The target, the BQ2448_7271 protein of Microbotryum (possibly a single domain of it): MPVQSIKSEAQYKEIVGASGLTAIQFIAPWDEASKSLAPKFEGYSLSKNFSNVKFYKADINEHEDIGMASGVKNHTFRFLKDGQVKAEFKGDNYAALEASRNCPTGINPLY

The starting binder, a nanobody: QVQLQESGGGLVQAGGSLRLSCAASGTILSDYINGWYRQAPGKEREFVATIISEEIINYADSVKGRFTISRDNAKNTVYLQMNSLKPEDTAVYYCAVDSISLVNADYWGQGTQVTVSS

The two are predicted to dock like this:
């Protein structure tokens, strides 16, 4: 199933109160991870590995009421089972990872 | 660097049990989605089980009720307990991890052979 957008606080509350497995990408447009990781999250939604999971996304800038209701302040992946948050993954260290990949060996040991 | 090492494979009679282990180094498994996959000769690699947390676990239909995935964070190791084994479970079993928080950050083990005799 493709990732479905959450467009209201009422819809958000219905989704997080549902039984079963739910995954939500909370999109924070000021965090570059929102754009770079969206295709990966979509890939999960189409994978047999997660066929029993319902996938959603919510833009917490466009829907500040969802940001307030969820308590999410930055880009976050949240996984729920039977209405309870069971796993959460925050941030994107992509820029730091790219810097470490390009750091010449032996010039600056801090990198 | 992330390295994954599978162990625990072998030859077992139908109806028997095996426990596979995947020990990780160079990373912390709980920062990844962890999974087991298998590939039989002449077939495509297929999903067996995934674990996101101890309470968010998925299985392929063909193994539900027989296989159990678990993770020991203190040992940085993911396990696959395989019970009631059938000849069709014969395959090379791979552990794999994928970071949801990083683009292109999936890692695979070298595989361990499981052979189930009838």
């Amino acid at each position: 199933m493709p990732v479905q957008s959450i467009k209201s606080e009422a819809q958000y509350k219905e989704i997080v109160g549902a039984s079963g497995l739910t995954a939500i990408q909370f999109i924070a447009p000021w965090d570059e991870a929102s754009k770079s990781l969206a295709p990966k999250f979509e890939g999960y939604s189409l994978s047999k590995n997660f066929s029993n999971v319902k996938f959603y996304k919510a833009d917490i800038n466009e829907h500040e009421d969802i940001g307030m209701a969820s308590g999410v302040k930055n880009h976050t992946f949240r996984f729920l089972k039977d209405g309870q948050v069971k796993a959460e993954f925050k941030g994107d260290n992509y820029a730091a990872l790219e810097a470490s990949r390009n750091c010449p060996t032996g010039i600056n040991p801090l990198y | 660097q992330v390295q994954l090492q599978e162990s625990g494979g072998g030859l077992v009679q139908a109806g028997g049990s095996l426990r596979l282990s995947c020990a990780a180094s160079g990373t912390i498994l709980s920062d990844y989605i962890n999974g087991w996959y298998r590939q039989a000769p002449g077939k495509e690699r297929e999903f067996v089980a995934t674990i996101i947390s101890e309470e968010i676990i998925n299985y392929a239909d063909s193994v539900k009720g027989r296989f159990t995935i678990s993770r020991d964070n203190a040992k940085n190791t993911v396990y696959l307990q395989m019970n009631s084994l059938k000849p069709e479970d014969t395959a090379v079993y791979y552990c794999a991890v994928d970071s949801i928080s990083l683009v292109n950050a999936d890692y695979w083990g070298q595989g361990t052979q499981v052979t189930v005799s009838s």

The site spanned helices, strands and a loop of the target. It offered an aromatic patch of Tyr44, Phe50, Phe77, Phe79 and Phe89, the charged side chains of Lys40 and Lys86, and a largely polar stretch from Lys48 to Asn52. The starting nanobody set Ile33 (CDR1), Ile52 and Ile56 (CDR2) and Ile100 (CDR3) against the patch. Its Asp98 and Glu55 formed salt bridges with the target's Lys40 and Lys86, respectively, while its Tyr37 and Asn58 hydrogen-bonded to the polar stretch. Residues are numbered sequentially along each chain, not by an antibody scheme. All structures and binding outcomes here are computed predictions of the interface, with no experiment behind them.

The CDR3 variant Ser101Asn/Leu102Ala was predicted to bind more tightly than the starting design. Ser101 had only grazed the target, whereas Asn101 packed against the target's Phe89 and hydrogen-bonded to the backbone of Lys90. Ala102 kept the bond that leucine had made to the target's Lys40, since it came from the main chain. The longer reach of asparagine is a plausible source of the gain, though the two mutations were not separated. This variant became the current lead.

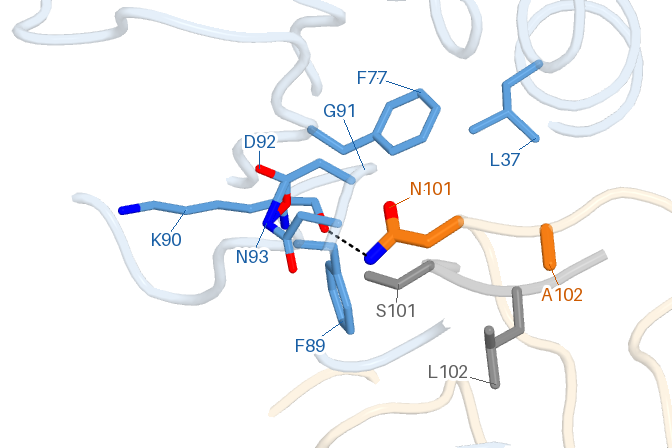
Ser101Asn/Leu102Ala near the target's Leu37, Phe89 and Lys90, with old side chains in gray, new ones in orange and target residues in blue. The close-ups each come from a single predicted structure, whose polar contacts are dashed; the text goes by what most predictions agree on, which may be fewer bonds.

Ser30Phe/Ile52Val scored below the current lead. In CDR1, Phe30 found no stable contact where serine had brushed the target's Phe89. In CDR2, Val52 still met the target's Phe50, Phe79 and Phe89, but with one carbon fewer it may have filled the space less completely.

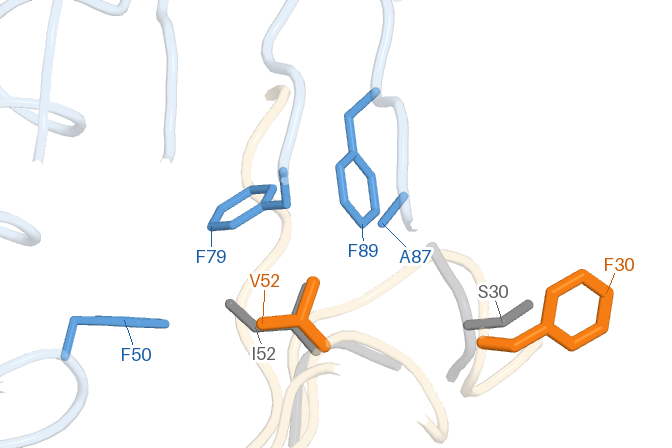
Ile52Val and Ser30Phe with the target's Phe50, Phe79 and Phe89.

With Thr50Ser/Glu55Trp, both in CDR2, predicted binding was weaker. Trp55 lay against the target's Lys86 but could not replace the glutamate's salt bridge, and Ser50 made only glancing contact where threonine had packed against the target's Phe50. The nanobody also shifted on the site. Either the lost charge or the lost methyl group could have contributed.

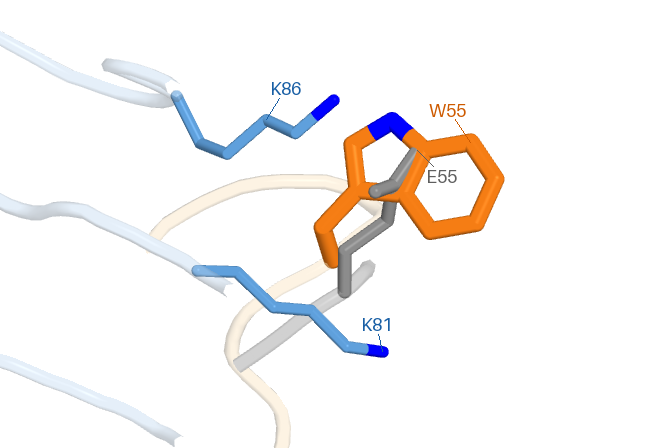
Glu55Trp beside the target's Lys81 and Lys86.

The single mutation Ile100Leu was predicted to be harmful. Leucine retained the isoleucine's contacts with the target's Tyr44, Phe77, Phe79 and Phe89 and added one with Lys40, but the binder moved, and its Asn58 exchanged one hydrogen-bond partner for another. Because the two side chains are isomers, the result suggests that shape mattered here, with the β-branched form better suited to the aromatic patch.

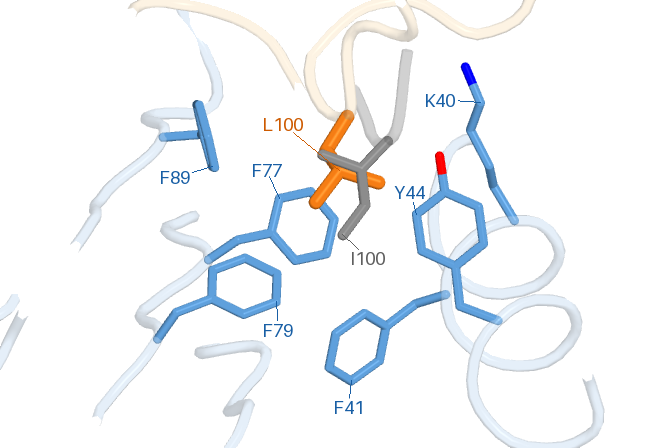
Ile100Leu among the target's Lys40, Tyr44, Phe77, Phe79 and Phe89.

Glu55Leu was predicted to destabilize the complex. Leu55 packed against the target's Lys86 and gained a main-chain hydrogen bond to Lys81, but the salt bridge was gone. The binding geometry changed as well, taking the binder's Ile52 off the target's Phe50. With no second mutation involved, this was good evidence that nonpolar contact with the lysine was a poor substitute for an opposite charge.

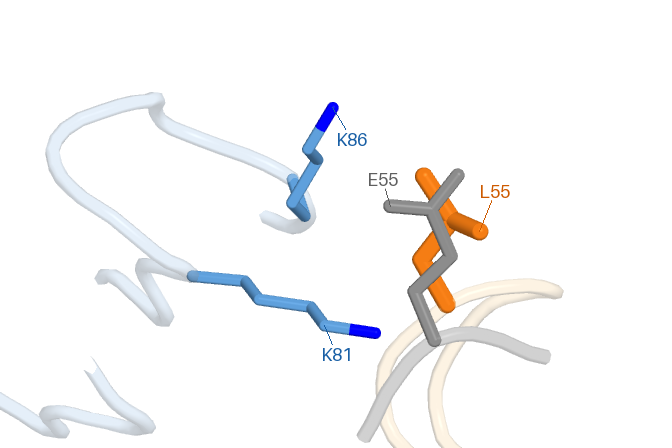
Glu55Leu next to the target's Lys81 and Lys86.

Ser30Ala/Ser99Val was predicted to bind more weakly. Ala30, like serine, scarcely reached the target's Phe89. In CDR3, Val99 lost the main-chain hydrogen bond from Ser99 to the target's Lys40, and in the altered pose the binder's Asn58 let go of the backbone of the target's Lys48 and Asn49. A side chain can influence a main-chain bond by changing the conformation of its loop, which may have happened here.

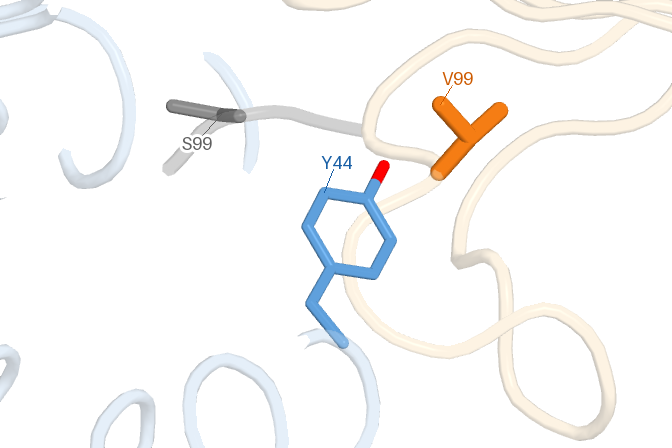
Ser99Val near the target's Tyr44, with the earlier binder superimposed on the new pose.

Ile52Arg/Ser99Arg scored far below the current lead. No reliable binding mode emerged, so new contacts could not be assigned. Ile52 had sat among the target's phenylalanines, and Ser99 had bonded to its Lys40. Placing a charge in a nonpolar patch and placing one near a like charge are both potentially costly.

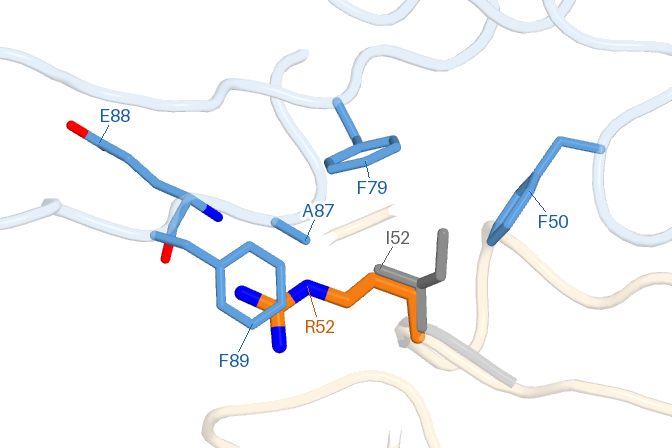
Ile52Arg with the target's Phe50, Phe79 and Phe89, the variant being overlaid on the earlier design's pose.

For Thr50Ser/Glu55Asn, predicted binding was much weaker, and the nanobody could not be placed with confidence. The mutations removed the methyl group of a threonine that had rested on the target's Phe50, along with the charge that had paired with Lys86. Set beside the tryptophan variant, which shared Ser50, asparagine fared worse, perhaps because it offered neither charge nor a broad packing surface.

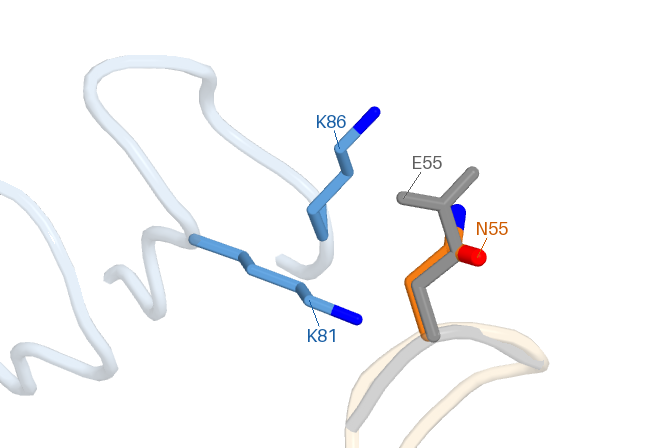
Glu55Asn by the target's Lys81 and Lys86, with the variant superimposed on the earlier design's pose.

Ser30Arg/Asp31Phe, in CDR1, was predicted to stabilize the complex. Asp31 had hardly touched the target's Phe89, but Phe31 packed against Leu97 on a target helix, extending the nonpolar interface. Arg30 remained as marginal a contact as serine had been. The new packing is the more visible explanation, although a contribution from arginine cannot be excluded. Both mutations were carried forward in the new lead.

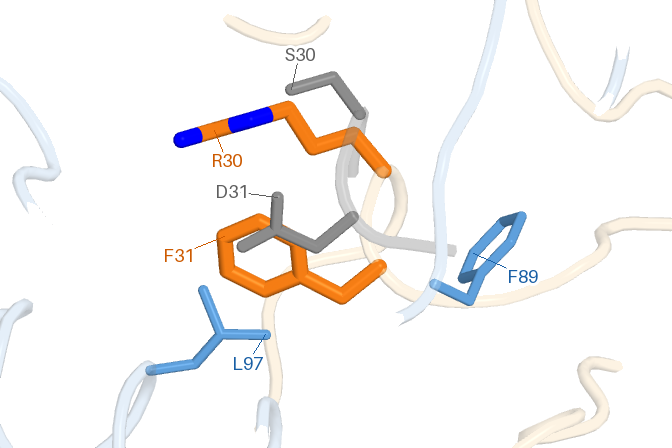
Asp31Phe and Ser30Arg with the target's Phe89 and Leu97.

Ile52Leu/Ser99Gln was predicted to be harmful. Gln99 preserved the main-chain bond to the target's Lys40. Leu52 stayed on the target's Phe79 and Phe89 but traded Phe50 for Ala87, and the binder's Thr50 also left that phenylalanine, for the target's Asn49. Moving the branch point at position 52 may have loosened the fit, though the glutamine could share responsibility.

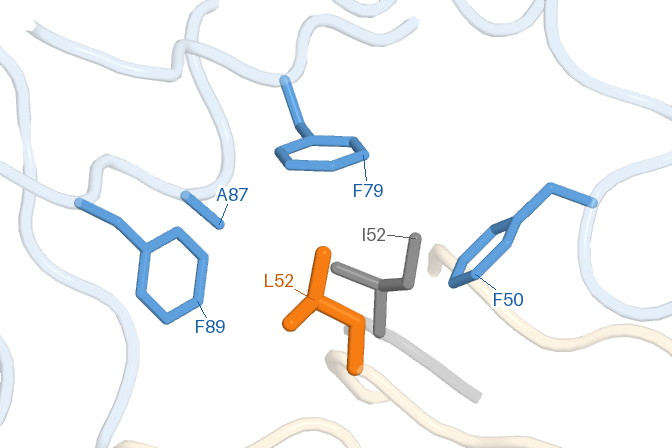
Ile52Leu among the target's Phe50, Phe79, Ala87 and Phe89.

Ile56Phe/Ile100Tyr was predicted to bind far more weakly and yielded no dependable model of the complex. Ile56 had fitted against the target's Leu21, Phe79 and Lys86, and Ile100 against the aromatic patch. Rings might seem natural partners for such a surface, but one or both were probably too bulky for the space.

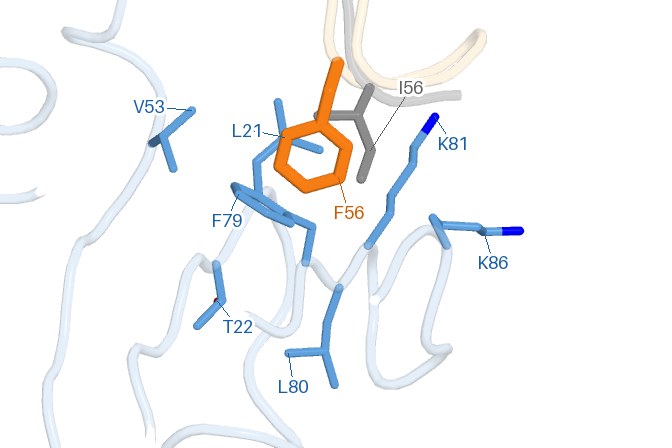
Ile56Phe with the target's Leu21, Phe79 and Lys86.

Ile52Trp/Asn101Ser was predicted to destabilize the complex severely, leaving the binding mode uncertain. It put the largest side chain where isoleucine had nestled among the target's Phe50, Phe79 and Phe89, and it removed the asparagine that had bonded to the backbone of the target's Lys90. Crowding at position 52 seems the likelier cause, since the starting design had docked with Ser101.

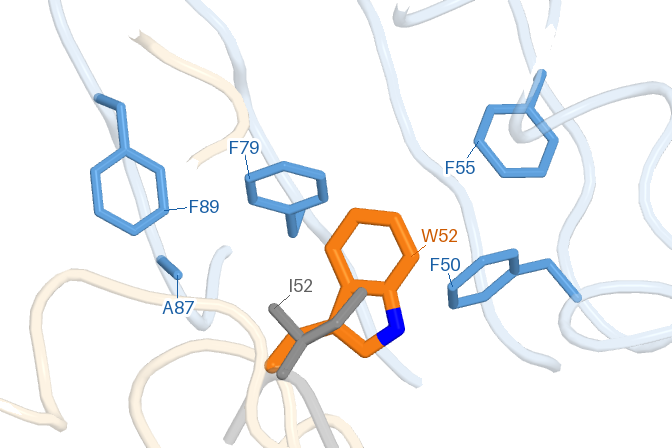
Ile52Trp amid the target's Phe50, Phe79 and Phe89.

The CDR2 pair Ile57Tyr/Asn58Tyr scored far below the current lead, with no trustworthy pose. In the lead, the main chain of Ile57 bonded to the target's Asn52, while Asn58 bonded to the backbone of the target's Lys48 and Asn49 and to Ser51 and Asn52. A compact amide can donate and accept hydrogen bonds at close quarters, and tyrosine was unlikely to reproduce that network.

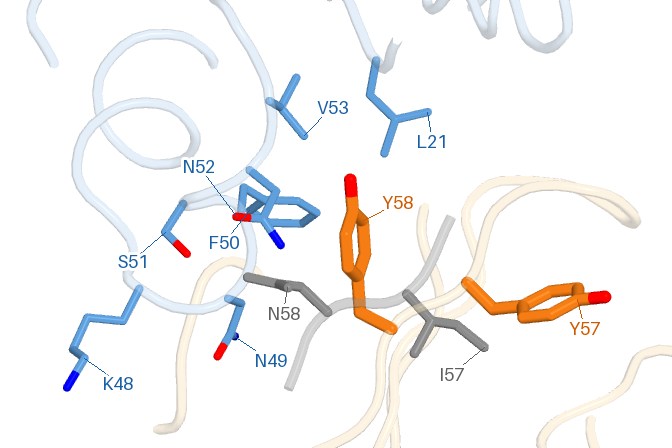
Asn58Tyr and Ile57Tyr along the target's Lys48, Asn49, Ser51 and Asn52.

Ile57Thr was predicted to be helpful. Threonine made the same main-chain hydrogen bond to the target's Asn52 as isoleucine had. Elsewhere, the binder's Glu55 gained a main-chain bond to the target's Lys81, and its Thr50 moved from the target's Phe50 to Asn49. Both changes had also appeared in variants that scored poorly, so the contacts do not clearly explain the gain. Threonine keeps the β-branch while being more polar, which may suit a position without side-chain packing on the target. The variant became the current lead.

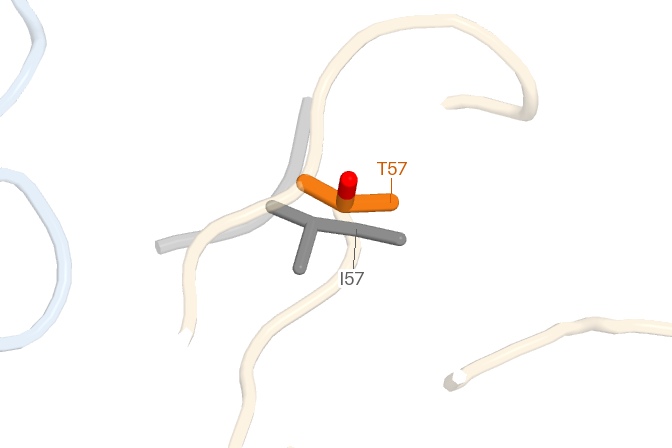
Ile57Thr, with no target residue near enough to be drawn.

With Arg30Ser/Ile100Leu, predicted binding was far weaker. Ser30 skimmed the target's Phe89 much as arginine had, but Leu100 kept only the target's Tyr44, losing Phe77, Phe79 and Phe89. The penalty exceeded that of Ile100Leu alone, hinting that Arg30 mattered more than its contacts implied, although the lead had changed in between.

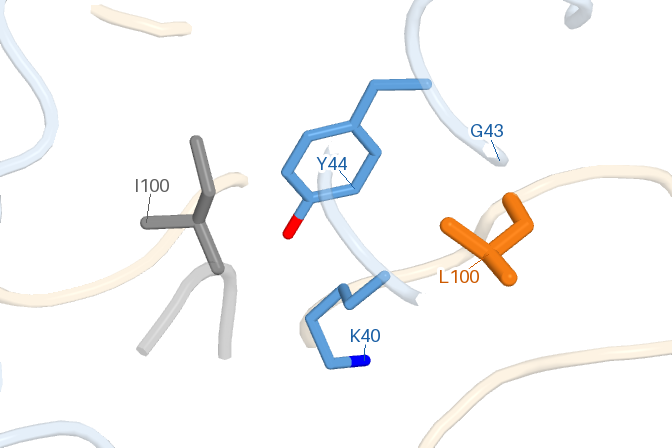
Ile100Leu near the target's Lys40, Gly43 and Tyr44, with the earlier binder overlaid on the new pose.

Arg30Ser/Val103Pro scored below the current lead. Position 30 again made little contact with either side chain. In CDR3, Val103 had packed against the target's Ser36, and Pro103 met Leu37 instead. Proline restricts the backbone and may have strained the loop, but the loss of arginine could also have counted.

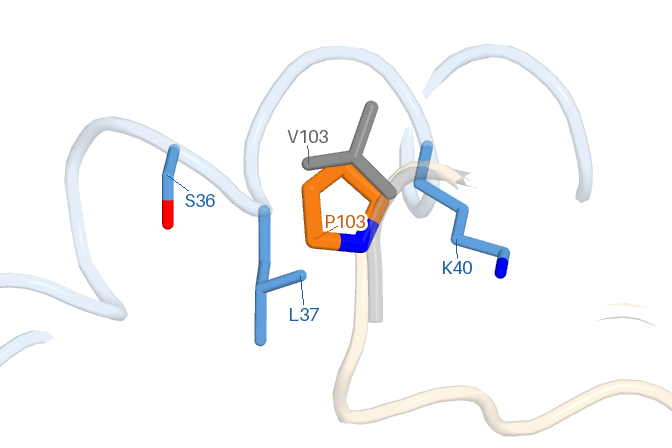
Val103Pro beside the target's Ser36, Leu37 and Lys40.

Ile100Leu/Val103Pro was predicted to bind more weakly. Leu100 held all of the isoleucine's aromatic partners and also touched the target's Lys40. Pro103 left the target's Ser36 for Leu37 and made a main-chain hydrogen bond to Lys40. The added contacts brought no benefit, consistent with the earlier inference that shape mattered at position 100.

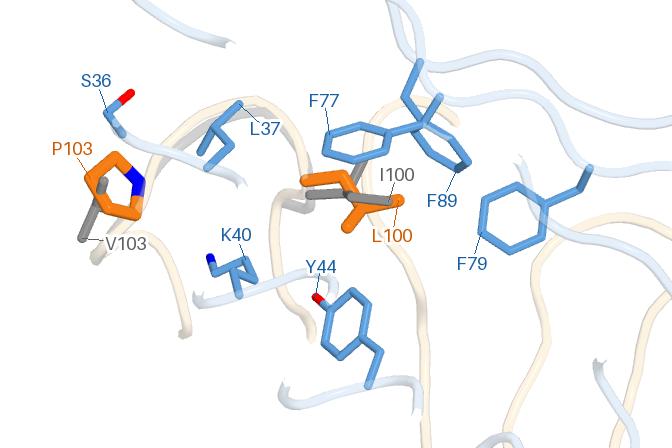
Ile100Leu and Val103Pro with the target's Ser36, Leu37, Lys40, Tyr44 and neighboring phenylalanines.

Gly26Leu, in CDR1, was predicted to be harmless, scoring about level with the current lead. Neither residue made a lasting contact with the target, so the added nonpolar surface apparently had nothing to pack against. The binder's Val103 lost touch with the target's Ser36 at no evident cost. The mutation was not retained.

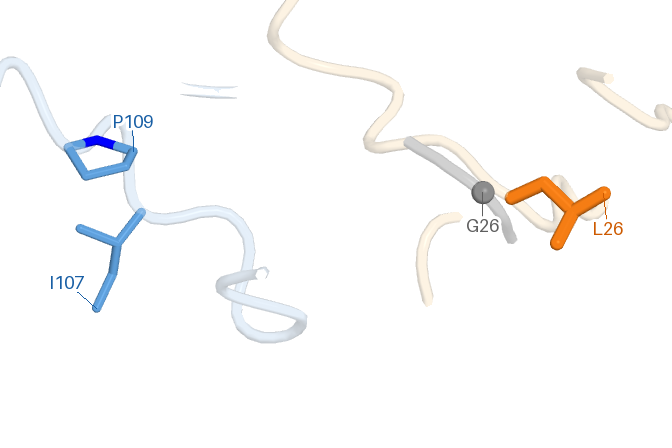
Gly26Leu with the target's Ile107 and Pro109.

Ile28Ser/Val103Pro was predicted to destabilize the complex. Position 28, in CDR1, had no persistent target contact before or after. Pro103 once more moved from the target's Ser36 to Leu37, and the nanobody settled differently on the site. Every variant containing this proline had scored below the lead, which casts suspicion on it, though it was never tested alone.

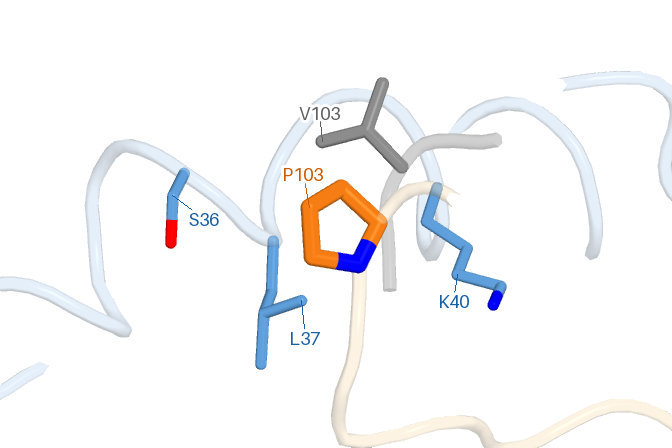
Val103Pro near the target's Ser36, Leu37 and Lys40.

The best design overall was Ser30Arg/Asp31Phe/Ile57Thr/Ser101Asn/Leu102Ala. It was predicted to bind much more tightly than the starting nanobody, although its modelled interface carried only moderate confidence.

Its sequence: QVQLQESGGGLVQAGGSLRLSCAASGTILRFYINGWYRQAPGKEREFVATIISEEITNYADSVKGRFTISRDNAKNTVYLQMNSLKPEDTAVYYCAVDSINAVNADYWGQGTQVTVSS

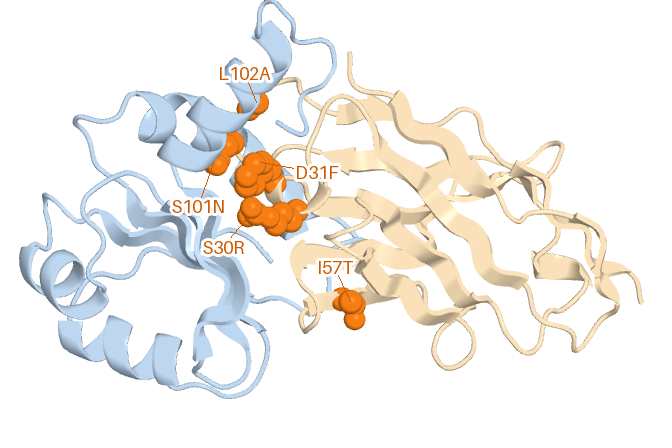
The final complex, with the target in pale blue, the binder in pale orange and the side chains that differ from the start as orange spheres.

For this target, the predictions favor a binder that covers the aromatic patch with medium-sized, branched aliphatic side chains: isoleucine at 52, 56 and 100, supported by Ile33. Around that core they favor an acid at 55 to pair with the target's Lys86 and a compact amide at 58 to engage its Lys48–Asn52 loop. The binder's Asp98, never varied, paired with the target's Lys40, which also bonded to the main chain of the binder's Ser99 and Ala102. The predicted gains came at the margins, with phenylalanine at 31 reaching the target's Leu97 (introduced with Arg30), asparagine at 101 reaching its Phe89 and Lys90 (introduced with Ala102), and threonine at 57. The predictions argue most directly against leucine at 100 and loss of the charge at 55. On the evidence of paired mutations, they also disfavor bulky rings or charge in the core, even conservative replacements at 52, serine at 50, departures from serine at 99, tyrosines at 57 and 58, and proline at 103.